# Binder design against a PPOX class probable F420-dependent enzyme

The target was a bacterial PPOX class probable F420-dependent enzyme of the Rv3369 family.

Target sequence: MPISEEPFVFQASDALHARTLARLEDEQIGWLGTTGRDGFPHAVPVWFLWRDGRVIVFSEPATAKVRNIRADDRVVFHLEGGEDGEQIAVLRGRAAISPEETAAWLDAIGEEYGRKYAGGLEGLHMSLADMAARYTVVLEITPYQLIAW

Starting binder: MREREREREERGGSEEQRERIERALKLFKFSHSEAGKEVKSILRTAPYLTKEELKVLRNILILAL

All structures and binding effects here were computed, so experiments might show something different.

## Helices 1 and 3 of the binder

Round 1 combined F28W, K29Q, N59F and I62M. In helix 1, F28 lay against target M126 and made a backbone hydrogen bond to target R134, which K29 grazed. In helix 3, N59 hydrogen-bonded to target W47 and touched target L124, while I62 rested on target I29, P45 and V46. The variant was predicted to bind far less tightly than the starting design and was dropped. It had no reliable pose, but the larger rings may have crowded the interface.

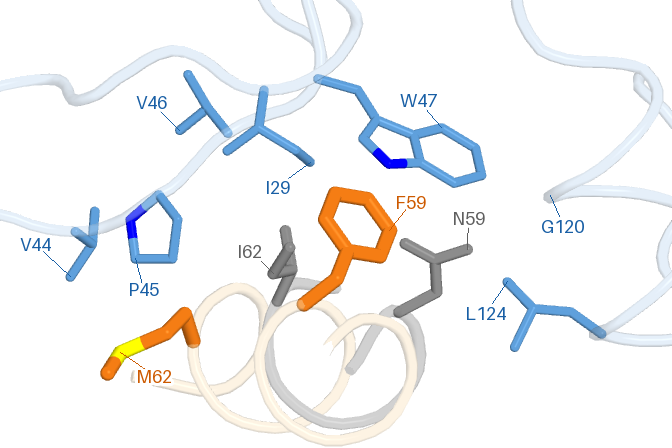
Binder substitutions I62M and N59F near target I29, P45, V46 and W47, with old side chains gray, new ones orange and target residues blue. Each close-up shows one of several predicted models, with close polar atoms joined by dashes; some don't hold up in repeat predictions, and the text doesn't count them.

Round 2 brought E22F, R58Q, I60R and L63M. Binder E22 and I60 only brushed target H125 and L124 respectively, and R58 leaned on target I29. L63 sat against target W47, L124 and Y135, with a backbone hydrogen bond to the last. The predicted verdict was severe impairment, and the set was discarded. The complex could not be modelled with confidence; one possible cost was placing a charge at 60 beside a hydrophobic leucine.

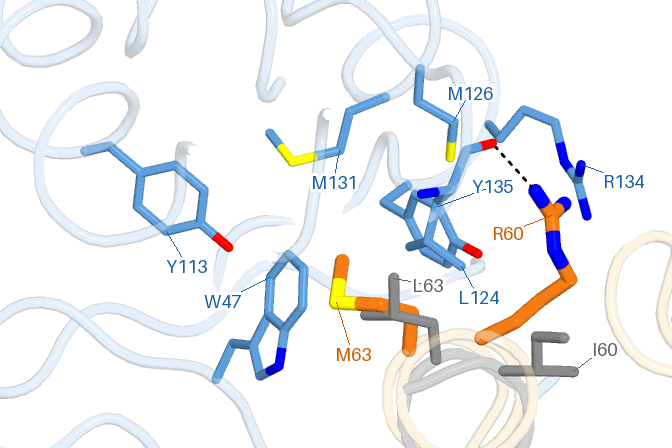
L63M and I60R near target W47, L124 and Y135.

Round 3 tried K29R, V56I and N59D, where the old residues met target R134 (lightly), G123, and W47 and L124, respectively. Together they left predicted binding about where it was, so the starting design remained the running best. R29 skimmed target H125, D130 and R134, while I56 and D59 reproduced the old contacts. Aspartate is nearly the same shape as asparagine and can likewise accept a hydrogen bond from tryptophan, which may explain the tolerance.

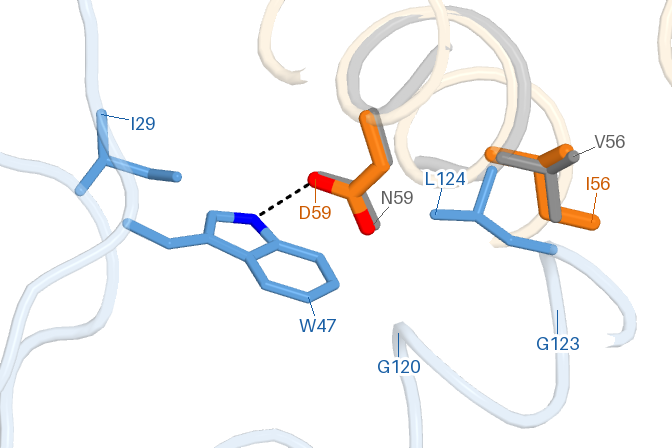
N59D and V56I near target W47, G123 and L124.

## The target's L124–M126 stretch

Round 4 made L25I, K29R, S31G and L61M. Binder L25 rested on target L124 and K29 grazed target R134; S31 and L61 had no lasting contact. The set improved predicted binding, and all four substitutions entered the running best.

I25 now touched target H125 as well as L124. R29 lay along target H125 and M126 and hydrogen-bonded to the H125 backbone, while G31 brushed target R134 and M61 stayed clear. Binder E22, F28 and I60 gained packing on target H125, R134 and L124 respectively, although binder H32 lost its hydrogen bonds to target E60 and R134. A closer fit around H125 probably outweighed that loss, but no single substitution could be credited.

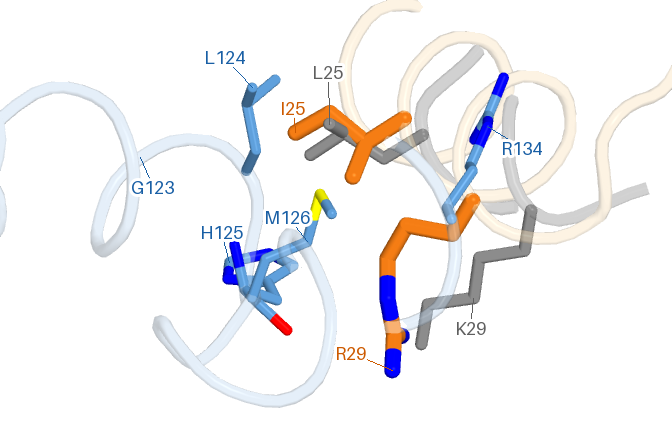
L25I and K29R near target L124, H125, M126 and R134.

Round 5 combined I25L, F28Y, S41H and K55R. Binder I25 covered target L124 and H125, F28 lay on target M126 and R134, and the other two made no regular contact. The variant's predicted affinity seemed lower than that of the running best, and it was set aside. Y28 added contact with target L124 and a hydrogen bond to target Y135. However, L25 and E22 both lost target H125, and R29 left target M126. The new hydrogen bond apparently did not repay the looser hold on this loop.

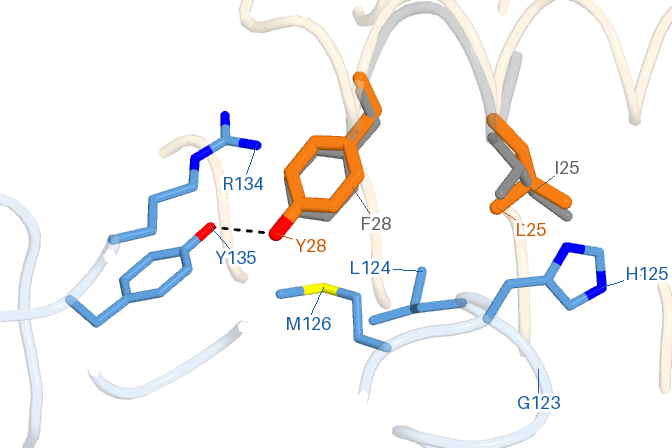
F28Y and I25L near target L124, H125, M126 and Y135.

## Helix 3 and its surroundings

Round 6 paired R58I with A64I. Binder R58 leaned on target I29, and A64 just reached target Y135. The modelled complex bound far less tightly than the running best, and neither substitution was kept. No trustworthy pose emerged. Isoleucine branches close to the backbone, so it may have lacked arginine's reach at 58 or fitted awkwardly at the helix end.

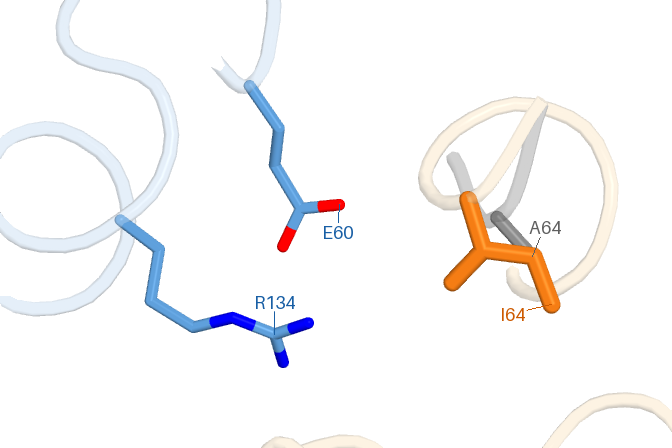
A64I near target E60 and R134.

Round 7 introduced F30A, V56I and N59D. Binder F30 had no persistent contact, V56 sat on target G123, and N59 packed against and hydrogen-bonded to target W47. The computed verdict was improvement, and all three were carried forward. Contacts at these positions were unchanged, but binder R29 gained a salt bridge to target D130, which plausibly helped. V56I and N59D had been part of the neutral set in round 3, so the gain may have come from F30A or from the changed background.

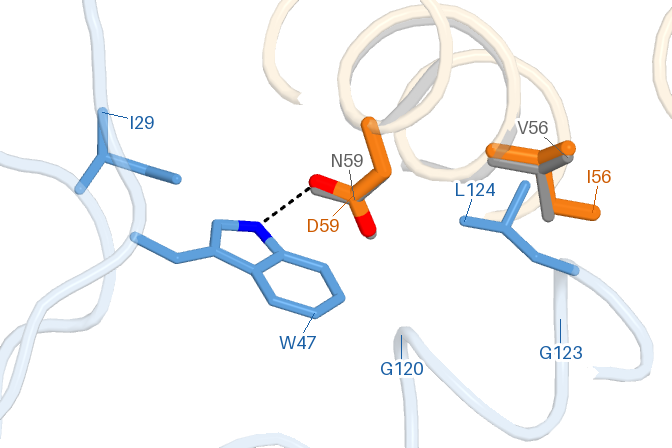
N59D and V56I near target W47, G123 and L124.

## Contacts around target M126 and W47

Round 8 tried R18E, F28L and R29Q. Binder R18 was clear of the target, F28 lay on target M126 and R134, and R29 engaged target H125, M126 and D130. The set impaired predicted binding and was not kept. L28 retained the backbone bond to target R134 but packed on target L124 instead. Q29 hydrogen-bonded to the backbone of target L124 and H125 but, being neutral, could not form the salt bridge. Losing that charge pair and the cover over M126 was the likely cost.

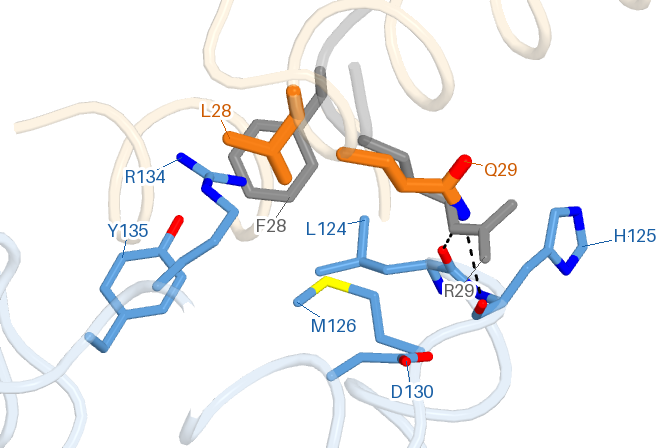
R29Q and F28L near target L124, H125, M126 and D130.

Round 9 made F28W, R29W, D59Y and I62D. Binder F28 and R29 shared target M126, D59 bonded to target W47, and I62 covered target I29, P45 and V46. These substitutions sharply weakened predicted binding and were rejected. The pose was too uncertain to read, though three bulky rings and a carboxylate facing a hydrophobic patch were all plausible liabilities.

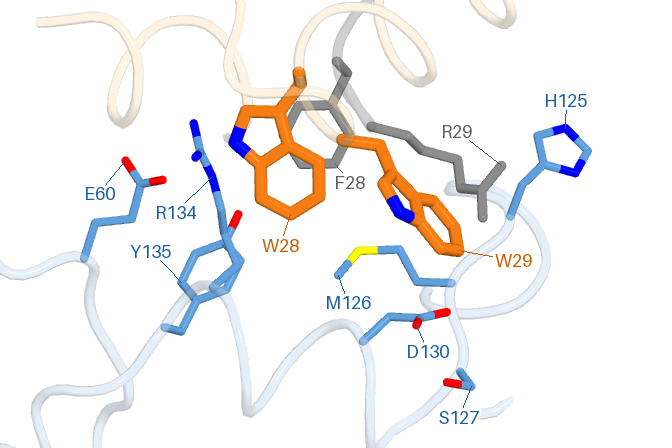
R29W and F28W near target H125, M126, D130 and R134.

Round 10 combined D59M, I60R, I62T and L65V. The first three positions touched target W47, L124 and the I29/P45/V46 patch respectively. Binder L65 rested on target V44 and P45 and made a backbone hydrogen bond to target K65. Computed affinity appeared far lower, so the running best stood. No dependable pose was found. Methionine is a poor hydrogen-bond partner for W47, and the smaller residues at 62 and 65 may have left gaps.

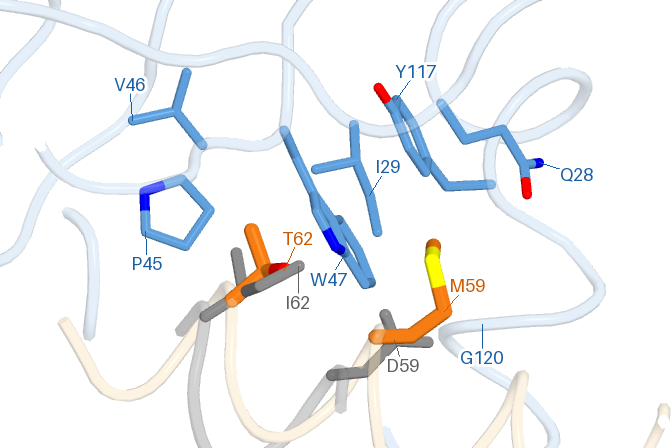
D59M and I62T near target I29, P45, V46 and W47.

Round 11 paired E22S with F28Q. Binder E22 lay against and hydrogen-bonded to target H125, and F28 packed on target M126 and R134. The variant was predicted to bind much less tightly than the running best and was dropped. S22 lost steady contact. Q28 kept the backbone bond and hydrogen-bonded to target Y135, but gave up the ring's packing, while binder L63 lost its own bond to Y135. Serine was probably too short, and glutamine a poor replacement for a flat hydrophobic surface.

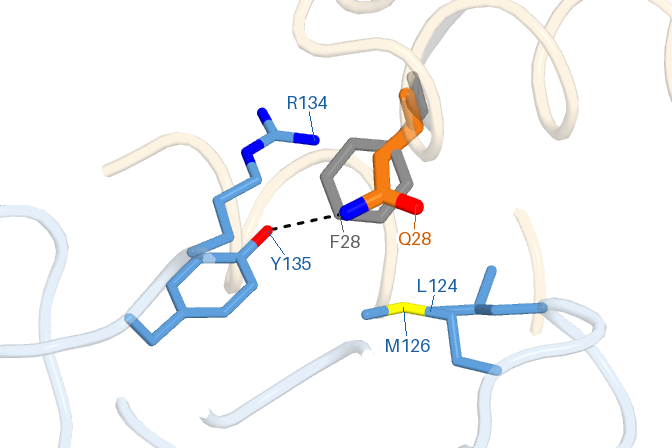
F28Q near target M126, R134 and Y135.

Round 12 introduced I25G and I62F, replacing the isoleucines on target L124/H125 and on target I29/P45/V46. The predicted verdict was major impairment, and the pair was discarded without a credible pose. Glycine removes the packing side chain and tends to destabilize helices, while phenylalanine may have been too large for the patch; either could have sufficed.

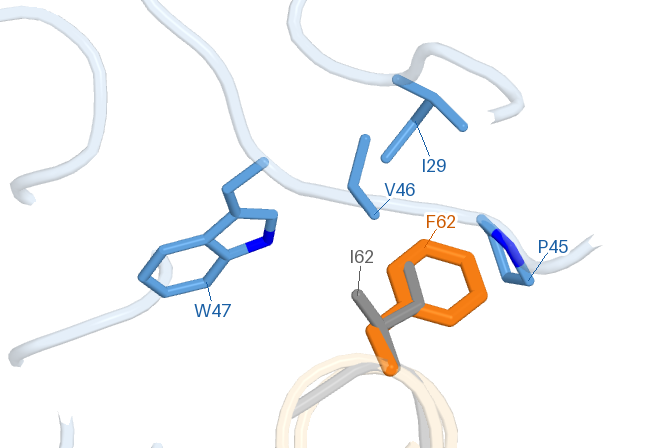
I62F near target I29, P45, V46 and W47.

Round 13 tried R18E, R29M, D59P and I60Q. Binder R18 had no steady partner, R29 held target H125, M126 and D130, D59 met target W47, and I60 met target L124. The set greatly impaired modelled binding and was not adopted. Its placement was uncertain, but methionine cannot make a salt bridge, and proline would be expected to disrupt helix 3.

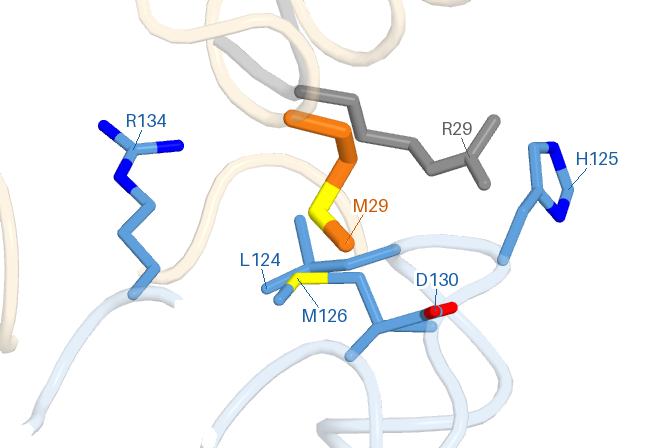
R29M near target H125, M126 and D130, with the variant laid onto the earlier design's pose.

## The rim and the central contacts

Round 14 made Q17N and A64M. Binder Q17 had no lasting contact, and A64 grazed target E60 and Y135. The pair improved predicted binding and joined the running best. N17 stayed clear of the target and M64 grazed the same residues, so the contacts did not explain the gain.

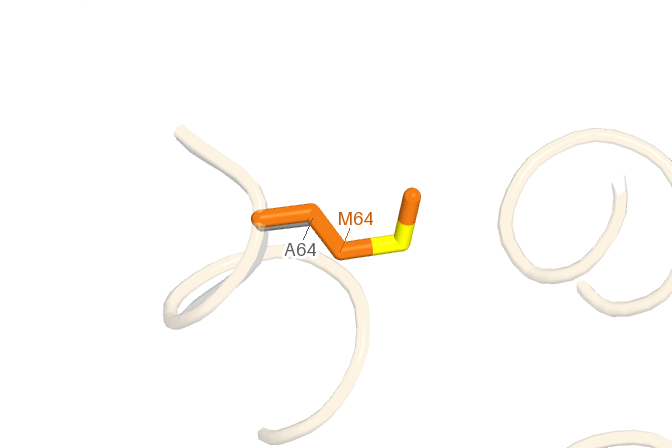
A64M, with no target residue close enough to be drawn.

Round 15 paired I56F with D59Q. Binder I56 sat on target G123, and D59 packed against and hydrogen-bonded to target W47. Predicted affinity looked far lower than that of the running best, and both were rejected. Q59 kept the W47 contacts, and F56 extended to target L124. Binder R58 traded its packing on target I29 for a salt bridge to target E80, while E22 and I25 lost their packing on target H125. The larger side chains may have nudged the binder out of its close fit.

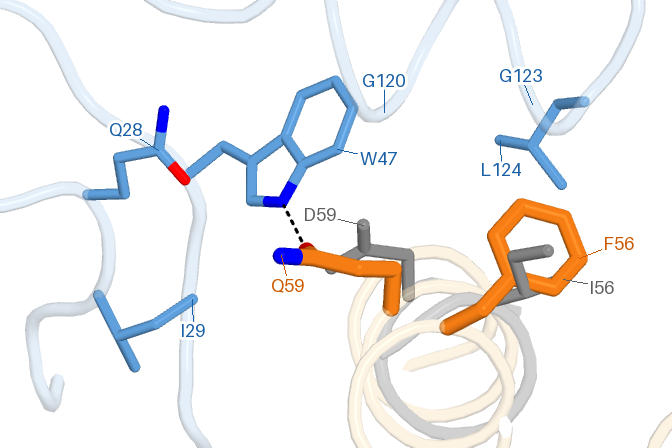
D59Q and I56F near target W47, G123 and L124.

Round 16 combined I25L and F28R, at the residues covering target L124/H125 and M126/R134 respectively. The modelled complex bound far less tightly than the running best, which stayed in place. R28 formed a salt bridge to target E60 and a hydrogen bond to target Y135, but lost the ring's packing and brought its positive charge close to target R134. As in round 5, L25 and E22 lost target H125. Charge repulsion and poorer packing probably outweighed the new bonds.

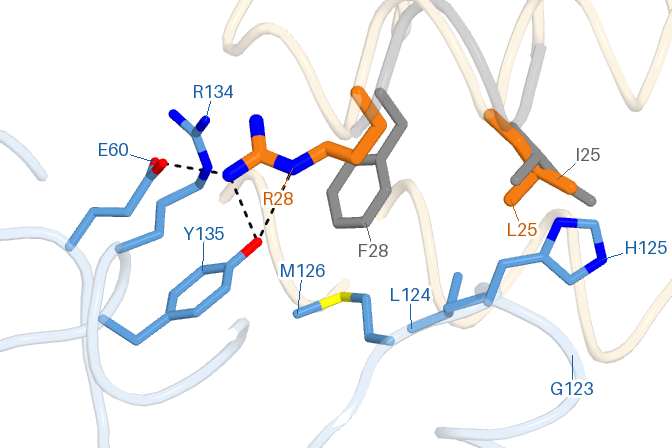
F28R and I25L near target E60, H125, M126 and R134.

Round 17 brought I25Y, R29E, I56T and I60K. Binder I25 and I60 touched target L124, I56 sat on target G123, and R29 paired with target D130. The computed verdict was severe impairment, and the set was dropped. There was no reliable pose to inspect, but E29 would be expected to repel D130, and the other substitutions made hydrophobic contacts more polar.

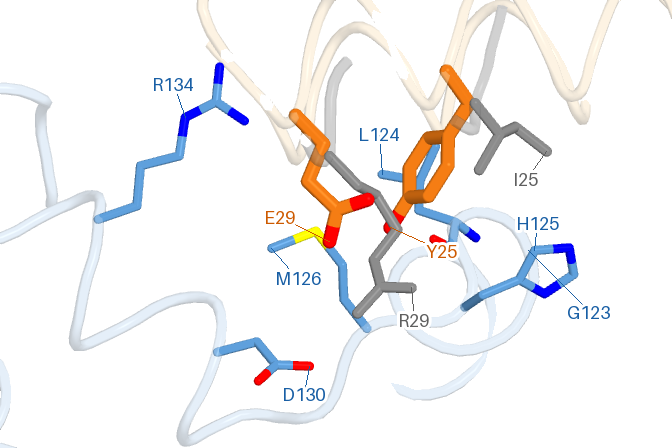
R29E and I25Y near target L124, H125 and D130, with the variant laid onto the earlier design's pose.

## The whole interface

The best design came from round 14 and carried Q17N, L25I, K29R, F30A, S31G, V56I, N59D, L61M and A64M. It was predicted to bind far better than the start, with a confidently modelled interface.

Final binder: MREREREREERGGSEENRERIERAIKLFRAGHSEAGKEVKSILRTAPYLTKEELKILRDIMILML

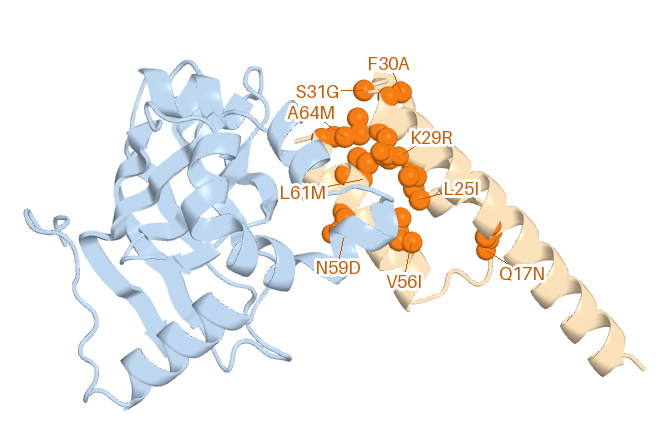
The final complex, with the target pale blue, the binder pale orange and side chains that differ from the start shown as orange spheres.

On binder helix 1, the predictions favored a close hold on target L124–M126: glutamate at 22 bonding to target H125, isoleucine at 25 covering target L124 and H125, phenylalanine at 28 on target M126 and R134, and arginine at 29 reaching both the target H125 backbone and D130.

Along helix 3 and the tail, they favored aliphatic side chains: I56 on target G123, I60 on target L124, I62 on target I29, P45 and V46, L63 on target W47 and Y135, and L65 on target V44 and P45. Position 58 suited arginine's long side chain against target I29, and 59 a short hydrogen-bond acceptor, aspartate or asparagine, for target W47.

The predictions disfavored sets that replaced F28, removed the positive charge at 29, put polar residues at 60 or 62, or added bulk at 56, 59 or 62. New polar bonds did not make up for lost packing around target H125 and M126. Because substitutions always came in groups, these preferences remained inferences at any single position.